# Fitting a nanobody to a single-strand DNA-binding protein

Arginine presents a binder with a chemical choice: its charged tip can pair with an acid, while its flat guanidinium group and aliphatic stem can rest against nonpolar side chains. This site on the single-strand DNA-binding protein from Nonomuraea mixes arginines with aromatic and aliphatic residues, mostly on strands. All structures here are computed, and changes in binding reflect a model's assessment of each interface rather than measurement.

Target sequence: MDHNDVQLTGKLSGAPEHREMPSGDTQTAWRLVVRRPQPRPRAVVDTIRCVTYDPDVTAFVEGLASGDRMEVSGAIRCRIYGPPHAKVWRYVVEVASATRAPVPAAEAVVTC

Starting nanobody: EVQLVESGGGLVQAGGSLRLSCVASGITISDSAMAWYRQPPGNERDWVATIVDESIVYADSVKGRFTVSRDNAKNTLYLQMNSLEPEDTATYYCWDYFRKIWGQGTLVTVSS

Predicted structure:
């Protein structure tokens, strides 16, 4: 059996958006900003496109404000667009479960 | 209701320029998968360009002359057409890959 598991922790960027798919399903889409751990002169982030078709996940994400932290679990999906000779590849993470993530200790510390 | 409405077509001399617009309503086109197609008189629709997120791919026949862009604030997809040739004469359509809907089209006539 093939394996495809993705777990990410990051910040919600912007508000989630909803689309009616041709199937009649509602897709909820959002951006998850994931910070790379390596030291750099500037913070480097990855902005990951997330989607879900699960109403419970949708309700969870709708309850967040931009900048709130979350952990997602799901699978990476690829869709291909365009004619056979000029394909464009698009990757998203299809989220099956999501929970709040704690604020990292470094961001929460206030010094006098 | 979801709609795509093209505009900006008209009569232009060979060597001229024209900018087409495709205004979306009932959907948000930011980060969406869209395309431009054209249908020359008496012929089938031909693919012109695909835009997915920041990726744009063009048909060889228009590469270097046509430019696709997107204005998310106006929910509008553009096709800038430069160095127009009589062979570019066609009805131009925008296409939404997710919803599989066409606009009504806008006619471009290029005279010699």
């Amino acid at each position: 059996m093939d394996h495809n598991d993705v777990q990410l922790t990051g910040k919600l960027s912007g508000a989630p958006e909803h689309r009616e798919m041709p199937s009649g399903d509602t897709q909820t889409a959002w951006r998850l900003v994931v910070r790379r751990p390596q030291p750099r002169p500037r913070a480097v982030v990855d902005t990951i496109r997330c989607v879900t078709y699960d109403p419970d996940v949708t309700a969870f994400v709708e309850g967040l404000a931009s900048g709130d932290r979350m952990e997602v679990s799901g699978a990476i999906r690829c869709r291909i667009y365009g004619p056979p000779h000029a394909k464009v590849w698009r990757y998203v993470v299809e989220v099956a479960s999501a929970t709040r993530a704690p604020v990292p200790a470094a961001e929460a510390v206030v010094t006098c | 209701e979801v709609q795509l409405v093209e505009s900006g077509g008209g009569l232009v001399q060979a060597g001229g320029s024209l900018r087409l617009s495709c205004v979306a309503s009932g959907i948000t086109i930011s980060d969406s998968a869209m395309a431009w197609y054209r249908q020359p008189p008496g012929n089938e629709r031909d693919w012109v360009a695909t835009i997915v997120d920041e990726s744009i791919v063009y048909a060889d026949s228009v590469k270097g002359r046509f430019t696709v862009s997107r204005d998310n604030a106006k929910n509008t997809l553009y096709l800038q057409m430069n160095s127009l040739e009589p062979e570019d004469t066609a009805t131009y359509y925008c296409w939404d890959y997710f919803r599989k809907i066409w606009g009504q089209g806008t006619l471009v006539t290029v005279s010699s």

Numbering is sequential along each chain, not by an antibody scheme. Target residues are labelled as such; all others belong to the binder. Each mutant is made from the parent sequence, the best design so far.

## 1. Positions 32 and 98

The mutations are S to G at position 32 and F to D at position 98. CDR1's S32 has no steady contact, while CDR3's F98 lies against target R19 and Y81. Predicted affinity comes out ahead, and this mutant becomes the parent sequence. G32 grazes target R19, and D98 forms salt bridges with target R19 and R79 and hydrogen-bonds to target Y81. Charge pairing plausibly helps, although neither mutation is isolated.

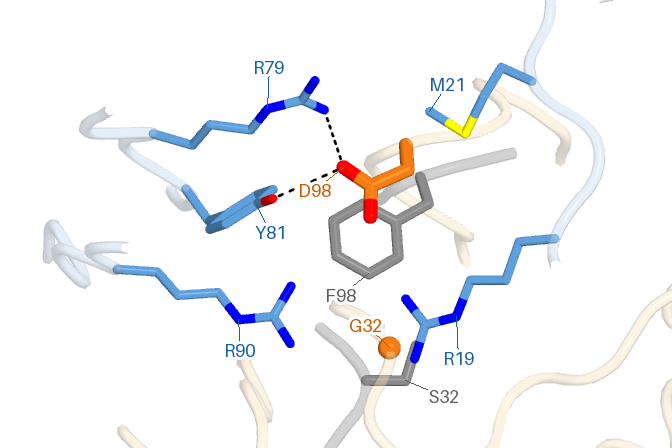
F to D at position 98 and S to G at position 32 near target R19, R79 and Y81, with old side chains gray, new ones orange and target residues blue. Dashes in these pictures mark polar contacts in a single prediction; a bond that most other predictions lack is treated as absent in the text.

## 2. Positions 32 and 55

Here G to D at position 32 and S to Y at position 55, in CDR2, are examined. The old residues brush target R19 and V88, respectively. Modelled binding is essentially unaffected, so the parent sequence stays. D32 pairs with target R19 and Y55 leans on target V88, but losses elsewhere may offset these gains.

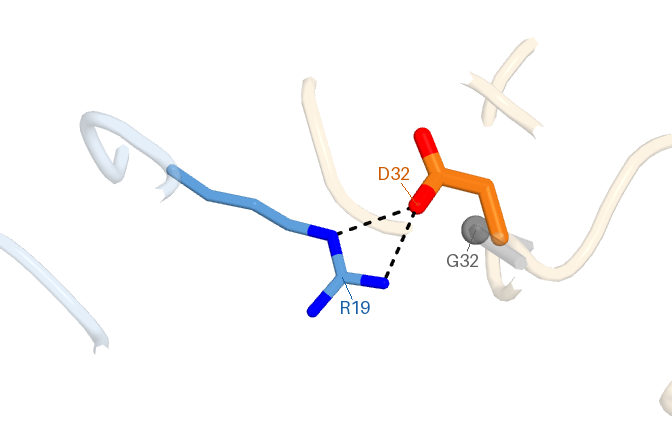
G to D at position 32, beside target R19.

## 3. Positions 50 and 97

T to Y at position 50 and Y to N at position 97 replace CDR2 contact with target V88 and CDR3 contact with target Y81 and G82. The mutant is predicted to be far less able to bind. It cannot be placed reliably, so crowding at position 50 and loss of the ring at 97 are only conjectures.

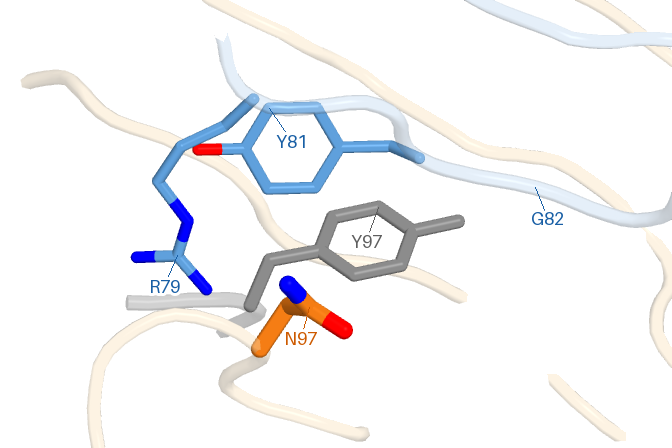
Y to N at position 97, with target R79, Y81 and G82.

## 4. Positions 53 and 99

This mutant carries D to W at position 53 and R to F at position 99. CDR2's D53 forms salt bridges with target R49 and R90; CDR3's R99 hydrogen-bonds to the target E20 backbone but sits against like-charged target R19. The mutant is a stronger predicted binder and becomes the parent sequence. W53 covers target R49, R90 and V92, and F99 meets target M21 and P22. Relieved repulsion and added nonpolar contact probably contribute.

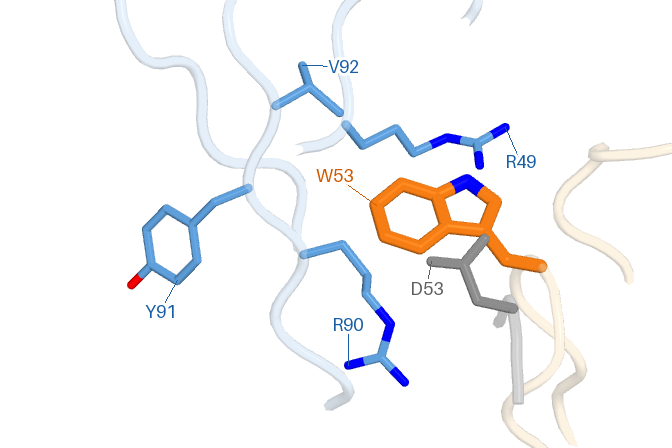
D to W at position 53, with target R49, R90 and V92.

## 5. Positions 52 and 99

V to M at position 52 accompanies F to N at position 99. CDR2's V52 rests on target Y81 and R90, and F99 on target M21 and P22. Computed affinity declines. M52 additionally reaches target V88 and W89, but N99 only skims target P22, suggesting that lost nonpolar cover outweighs the extra reach.

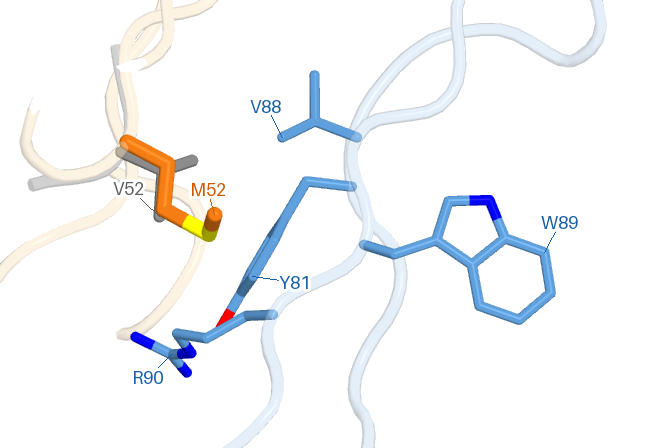
V to M at position 52, among target Y81, V88, W89 and R90.

## 6. Positions 52 and 97

V to T at position 52 and Y to L at position 97 alter residues touching target Y81; Y97 also hydrogen-bonds to the target G82 backbone. Predicted affinity falls sharply relative to the parent sequence. No dependable complex emerges, though added polarity at 52 or the missing aromatic ring at 97 could be responsible.

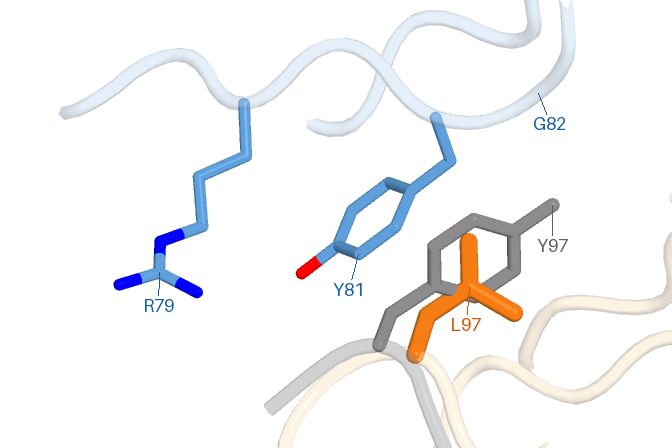
Y to L at position 97, with target R79, Y81 and G82.

## 7. Positions 52 and 99

V to K at position 52 and F to Y at position 99 change the residues facing target Y81 and R90, and target M21 and P22, respectively. Modelled affinity comes out far behind. The binder's placement is uncertain, but lysine near target R90 could be repelled, and the added hydroxyl's effect is unknown.

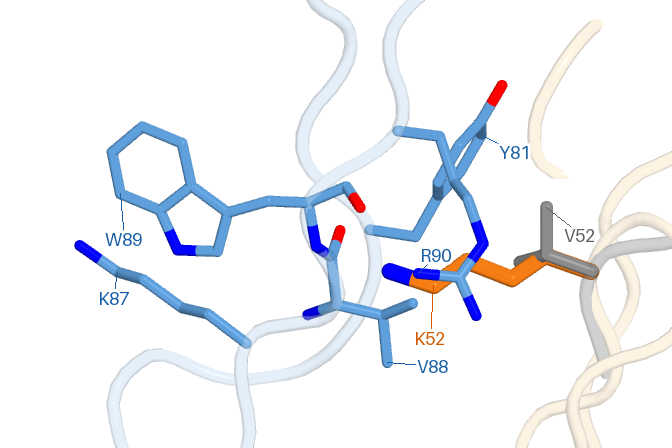
V to K at position 52, laid onto the earlier design's pose near target Y81 and R90.

## 8. Positions 32 and 98

Next come G to Q at position 32 and D to Y at position 98. G32 grazes target R19, while D98 pairs with target R19 and R79 and touches target M21. Predicted binding is about unchanged, and the parent sequence is kept. Q32 hydrogen-bonds to target R19; Y98 contacts target M21 and hydrogen-bonds to target Y81. These interactions apparently can replace the salt bridges.

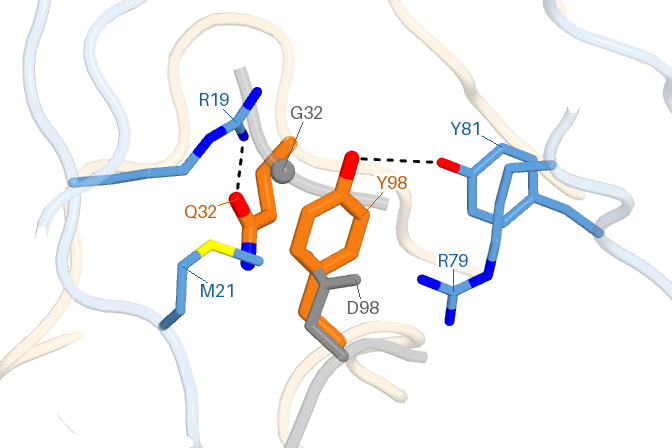
D to Y at position 98 and G to Q at position 32, with target R19, M21, R79 and Y81.

## 9. Positions 28 and 52

T to E at position 28 changes a CDR1 residue skimming target R19, and V to W at position 52 enlarges one against target Y81 and R90. The mutant is expected to bind less well. E28's backbone hydrogen-bonds to target R19. W52 extends to target R49 and V92, while W53 leaves target R90 and V92, suggesting that the new bulk displaces its neighbour.

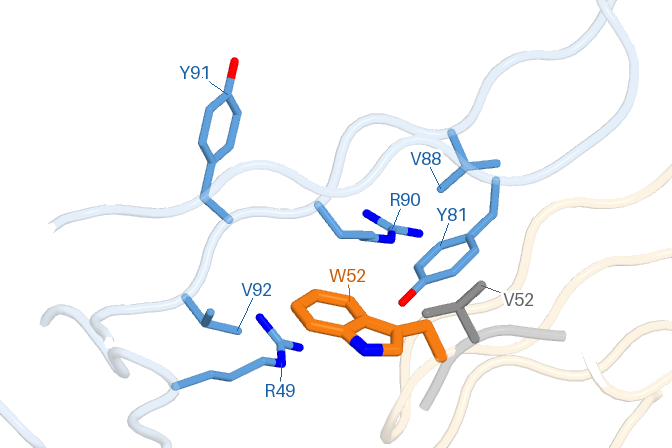
V to W at position 52, with target R49, Y81, R90 and V92.

## 10. Positions 53 and 97

W to K at position 53 and Y to K at position 97 replace the rings against target R49, R90 and V92, and target Y81 and G82, respectively. The mutant is a much weaker predicted binder. Its complex is unresolved, but exchanging rings for positive charges probably suits this arginine-rich surface poorly.

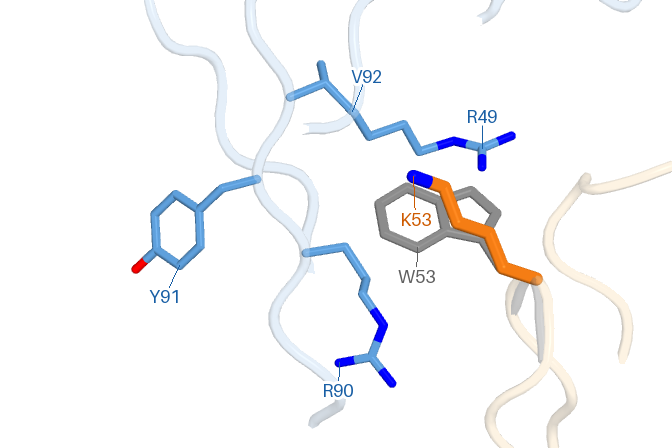
W to K at position 53, laid onto the earlier design's pose near target R49, R90 and V92.

## 11. Positions 30 and 97

S to W at position 30 accompanies Y to V at position 97. CDR1's S30 lightly contacts target E17 and R19; Y97 engages target Y81 and G82. Computed affinity declines steeply. W30 only brushes target E17 and H18, and V97 keeps target Y81 but loses target G82 and its hydrogen bond, a likely cost.

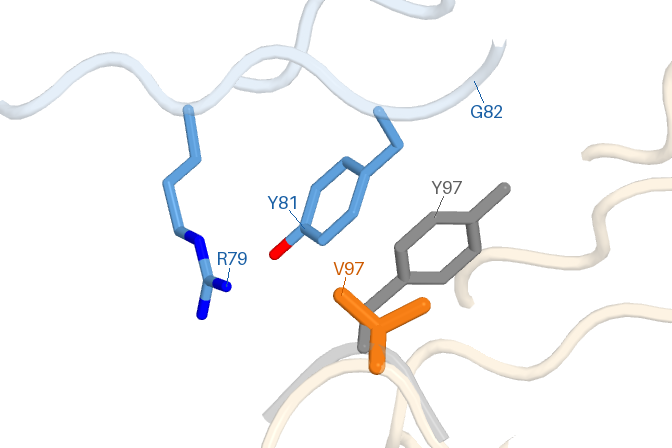
Y to V at position 97, with target R79, Y81 and G82.

## 12. Positions 53 and 55

The mutations are W to D at position 53 and S to L at position 55. W53 covers target R49, R90 and V92, and S55 hydrogen-bonds to target R90. Predicted affinity roughly matches the parent sequence, which is retained. L55 grazes target V88, and D53 restores salt bridges with target R49 and R90. These arginines seem to accept either an acid or a ring.

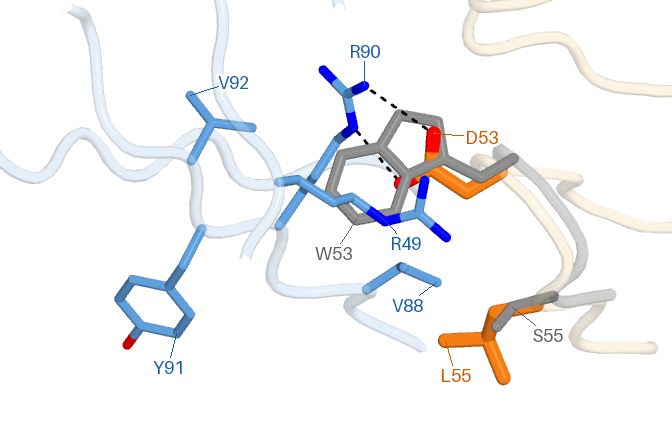
W to D at position 53 and S to L at position 55, with target R49, V88, R90 and V92.

## 13. Positions 52 and 53

V to F at position 52 joins W to D at position 53. Both old residues touch target R90, with V52 also meeting target Y81, and W53 target R49 and V92. Modelled affinity comes out behind. D53 again pairs with the arginines, while F52 contacts target V88 and R90 but loses target Y81. Since the preceding mutant tolerates D53, phenylalanine is the likelier cause.

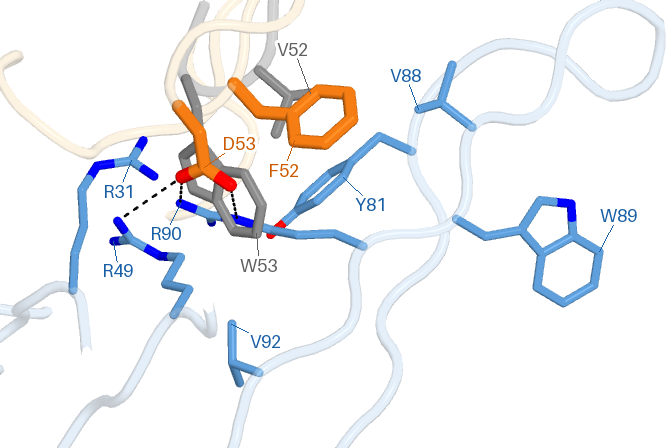
W to D at position 53 and V to F at position 52, with target R49, Y81, V88 and R90.

## 14. Positions 33 and 98

Here A to L at position 33 and D to F at position 98 are examined. CDR1's A33 touches target Y81; D98 engages target R19, M21 and R79. Predicted binding is greatly diminished. L33 still meets target Y81, and F98 contacts target R19 and M21 without salt bridges. Because Y98 is tolerated in mutant 8, crowding by leucine or the absence of any polar group at 98 may be responsible.

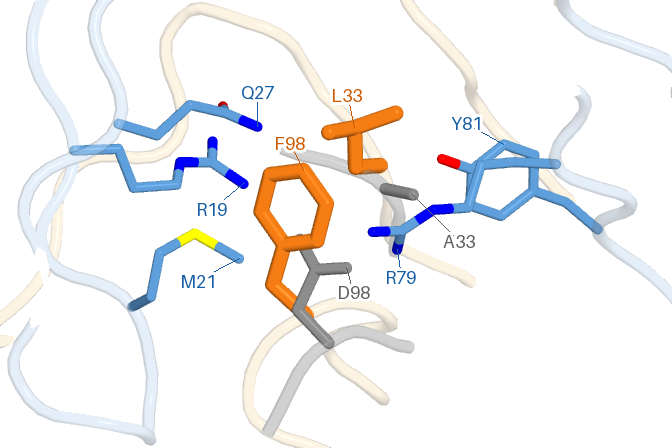
D to F at position 98 and A to L at position 33, with target R19, M21, R79 and Y81.

## 15. Positions 52 and 55

V to I at position 52 accompanies S to L at position 55. V52 rests on target Y81 and R90, and S55 hydrogen-bonds to target R90. The mutant is expected to bind better and becomes the parent sequence. I52 adds target V88, L55 lies along target R90, and E54 gains a salt bridge to that arginine. Isoleucine may fill the space while preserving valine's branched shape, although L55 could share the credit.

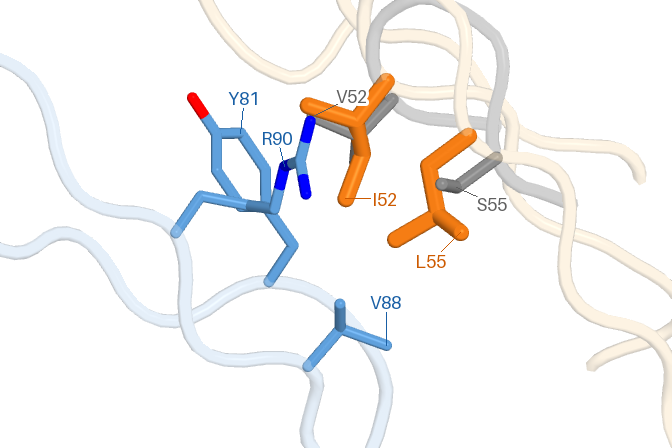
V to I at position 52 and S to L at position 55, with target Y81, V88 and R90.

## 16. Positions 30 and 99

S to W at position 30 and F to H at position 99 replace a hydrogen bond to target E17 and a ring against target M21 and P22. The mutant is a far weaker predicted binder. W30 lies against target E17 without that bond. H99 keeps target P22 and hydrogen-bonds to the target E20 backbone but loses target M21. Either loss could matter.

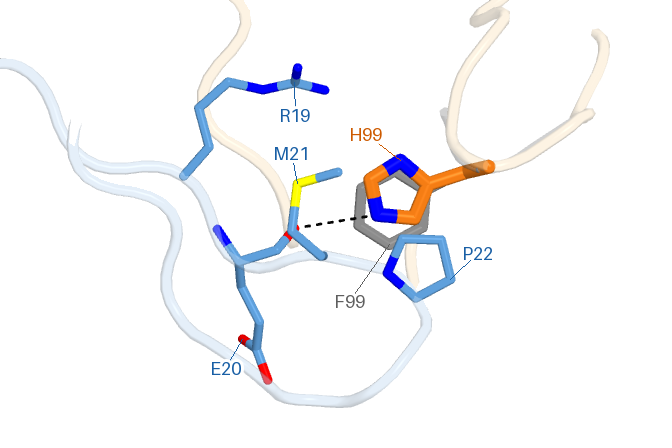
F to H at position 99, with target E20, M21 and P22.

## 17. Positions 57 and 99

The mutations are V to Y at position 57 and F to V at position 99. CDR2's V57 touches target V88, and F99 spans target M21 and P22. Computed affinity declines markedly. Y57 keeps target V88 and hydrogen-bonds to target R90, but E54 loses its salt bridge there. V99 reaches only target P22, again suggesting that covering target M21 matters.

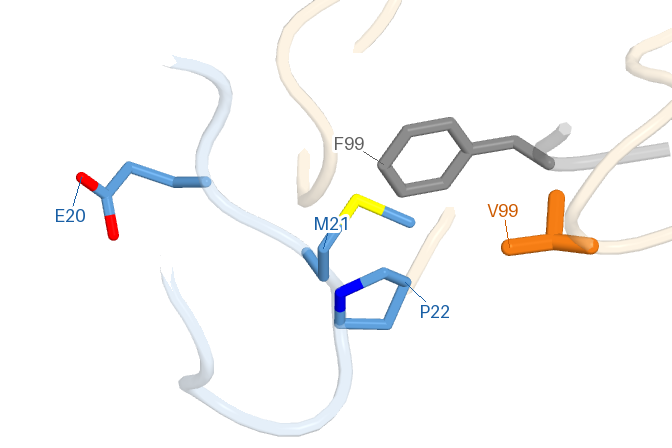
F to V at position 99, with target E20, M21 and P22.

## What the predictions favor

The best design is mutant 15, which carries G32, I52, W53, L55, D98 and F99. Its modelled interface is confident, and it is predicted to bind far better than the starting nanobody.

Final sequence: EVQLVESGGGLVQAGGSLRLSCVASGITISDGAMAWYRQPPGNERDWVATIIWELIVYADSVKGRFTVSRDNAKNTLYLQMNSLEPEDTATYYCWDYDFKIWGQGTLVTVSS

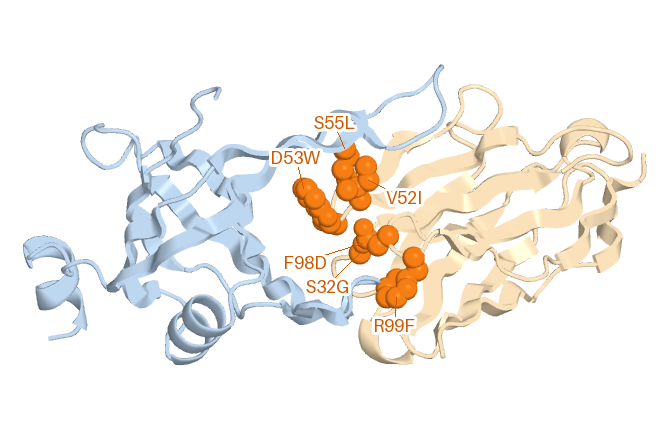
The final complex, with the target pale blue, the binder pale orange and side chains that differ from the start as orange spheres.

Because mutations come in pairs, these preferences are inferences. The predictions favor tyrosine at 97 against target Y81 and G82, and phenylalanine at 99 across target M21 and P22; every mutant replacing either fares worse. Position 52 suits a compact, branched, nonpolar side chain among target Y81, V88 and R90, with leucine at 55 alongside. The target arginines allow more choice: tryptophan or aspartate at 53, and aspartate or, with Q32, tyrosine at 98. Framework W47 against target P83 and A86, and V57 against target V88, complete the nonpolar surface.

The predictions argue against lysine near the target arginines, aromatic bulk at 52 and, less certainly, larger side chains at 30, 33, 50 and 57. Extra contacts appear to offer little when they disturb those already in place.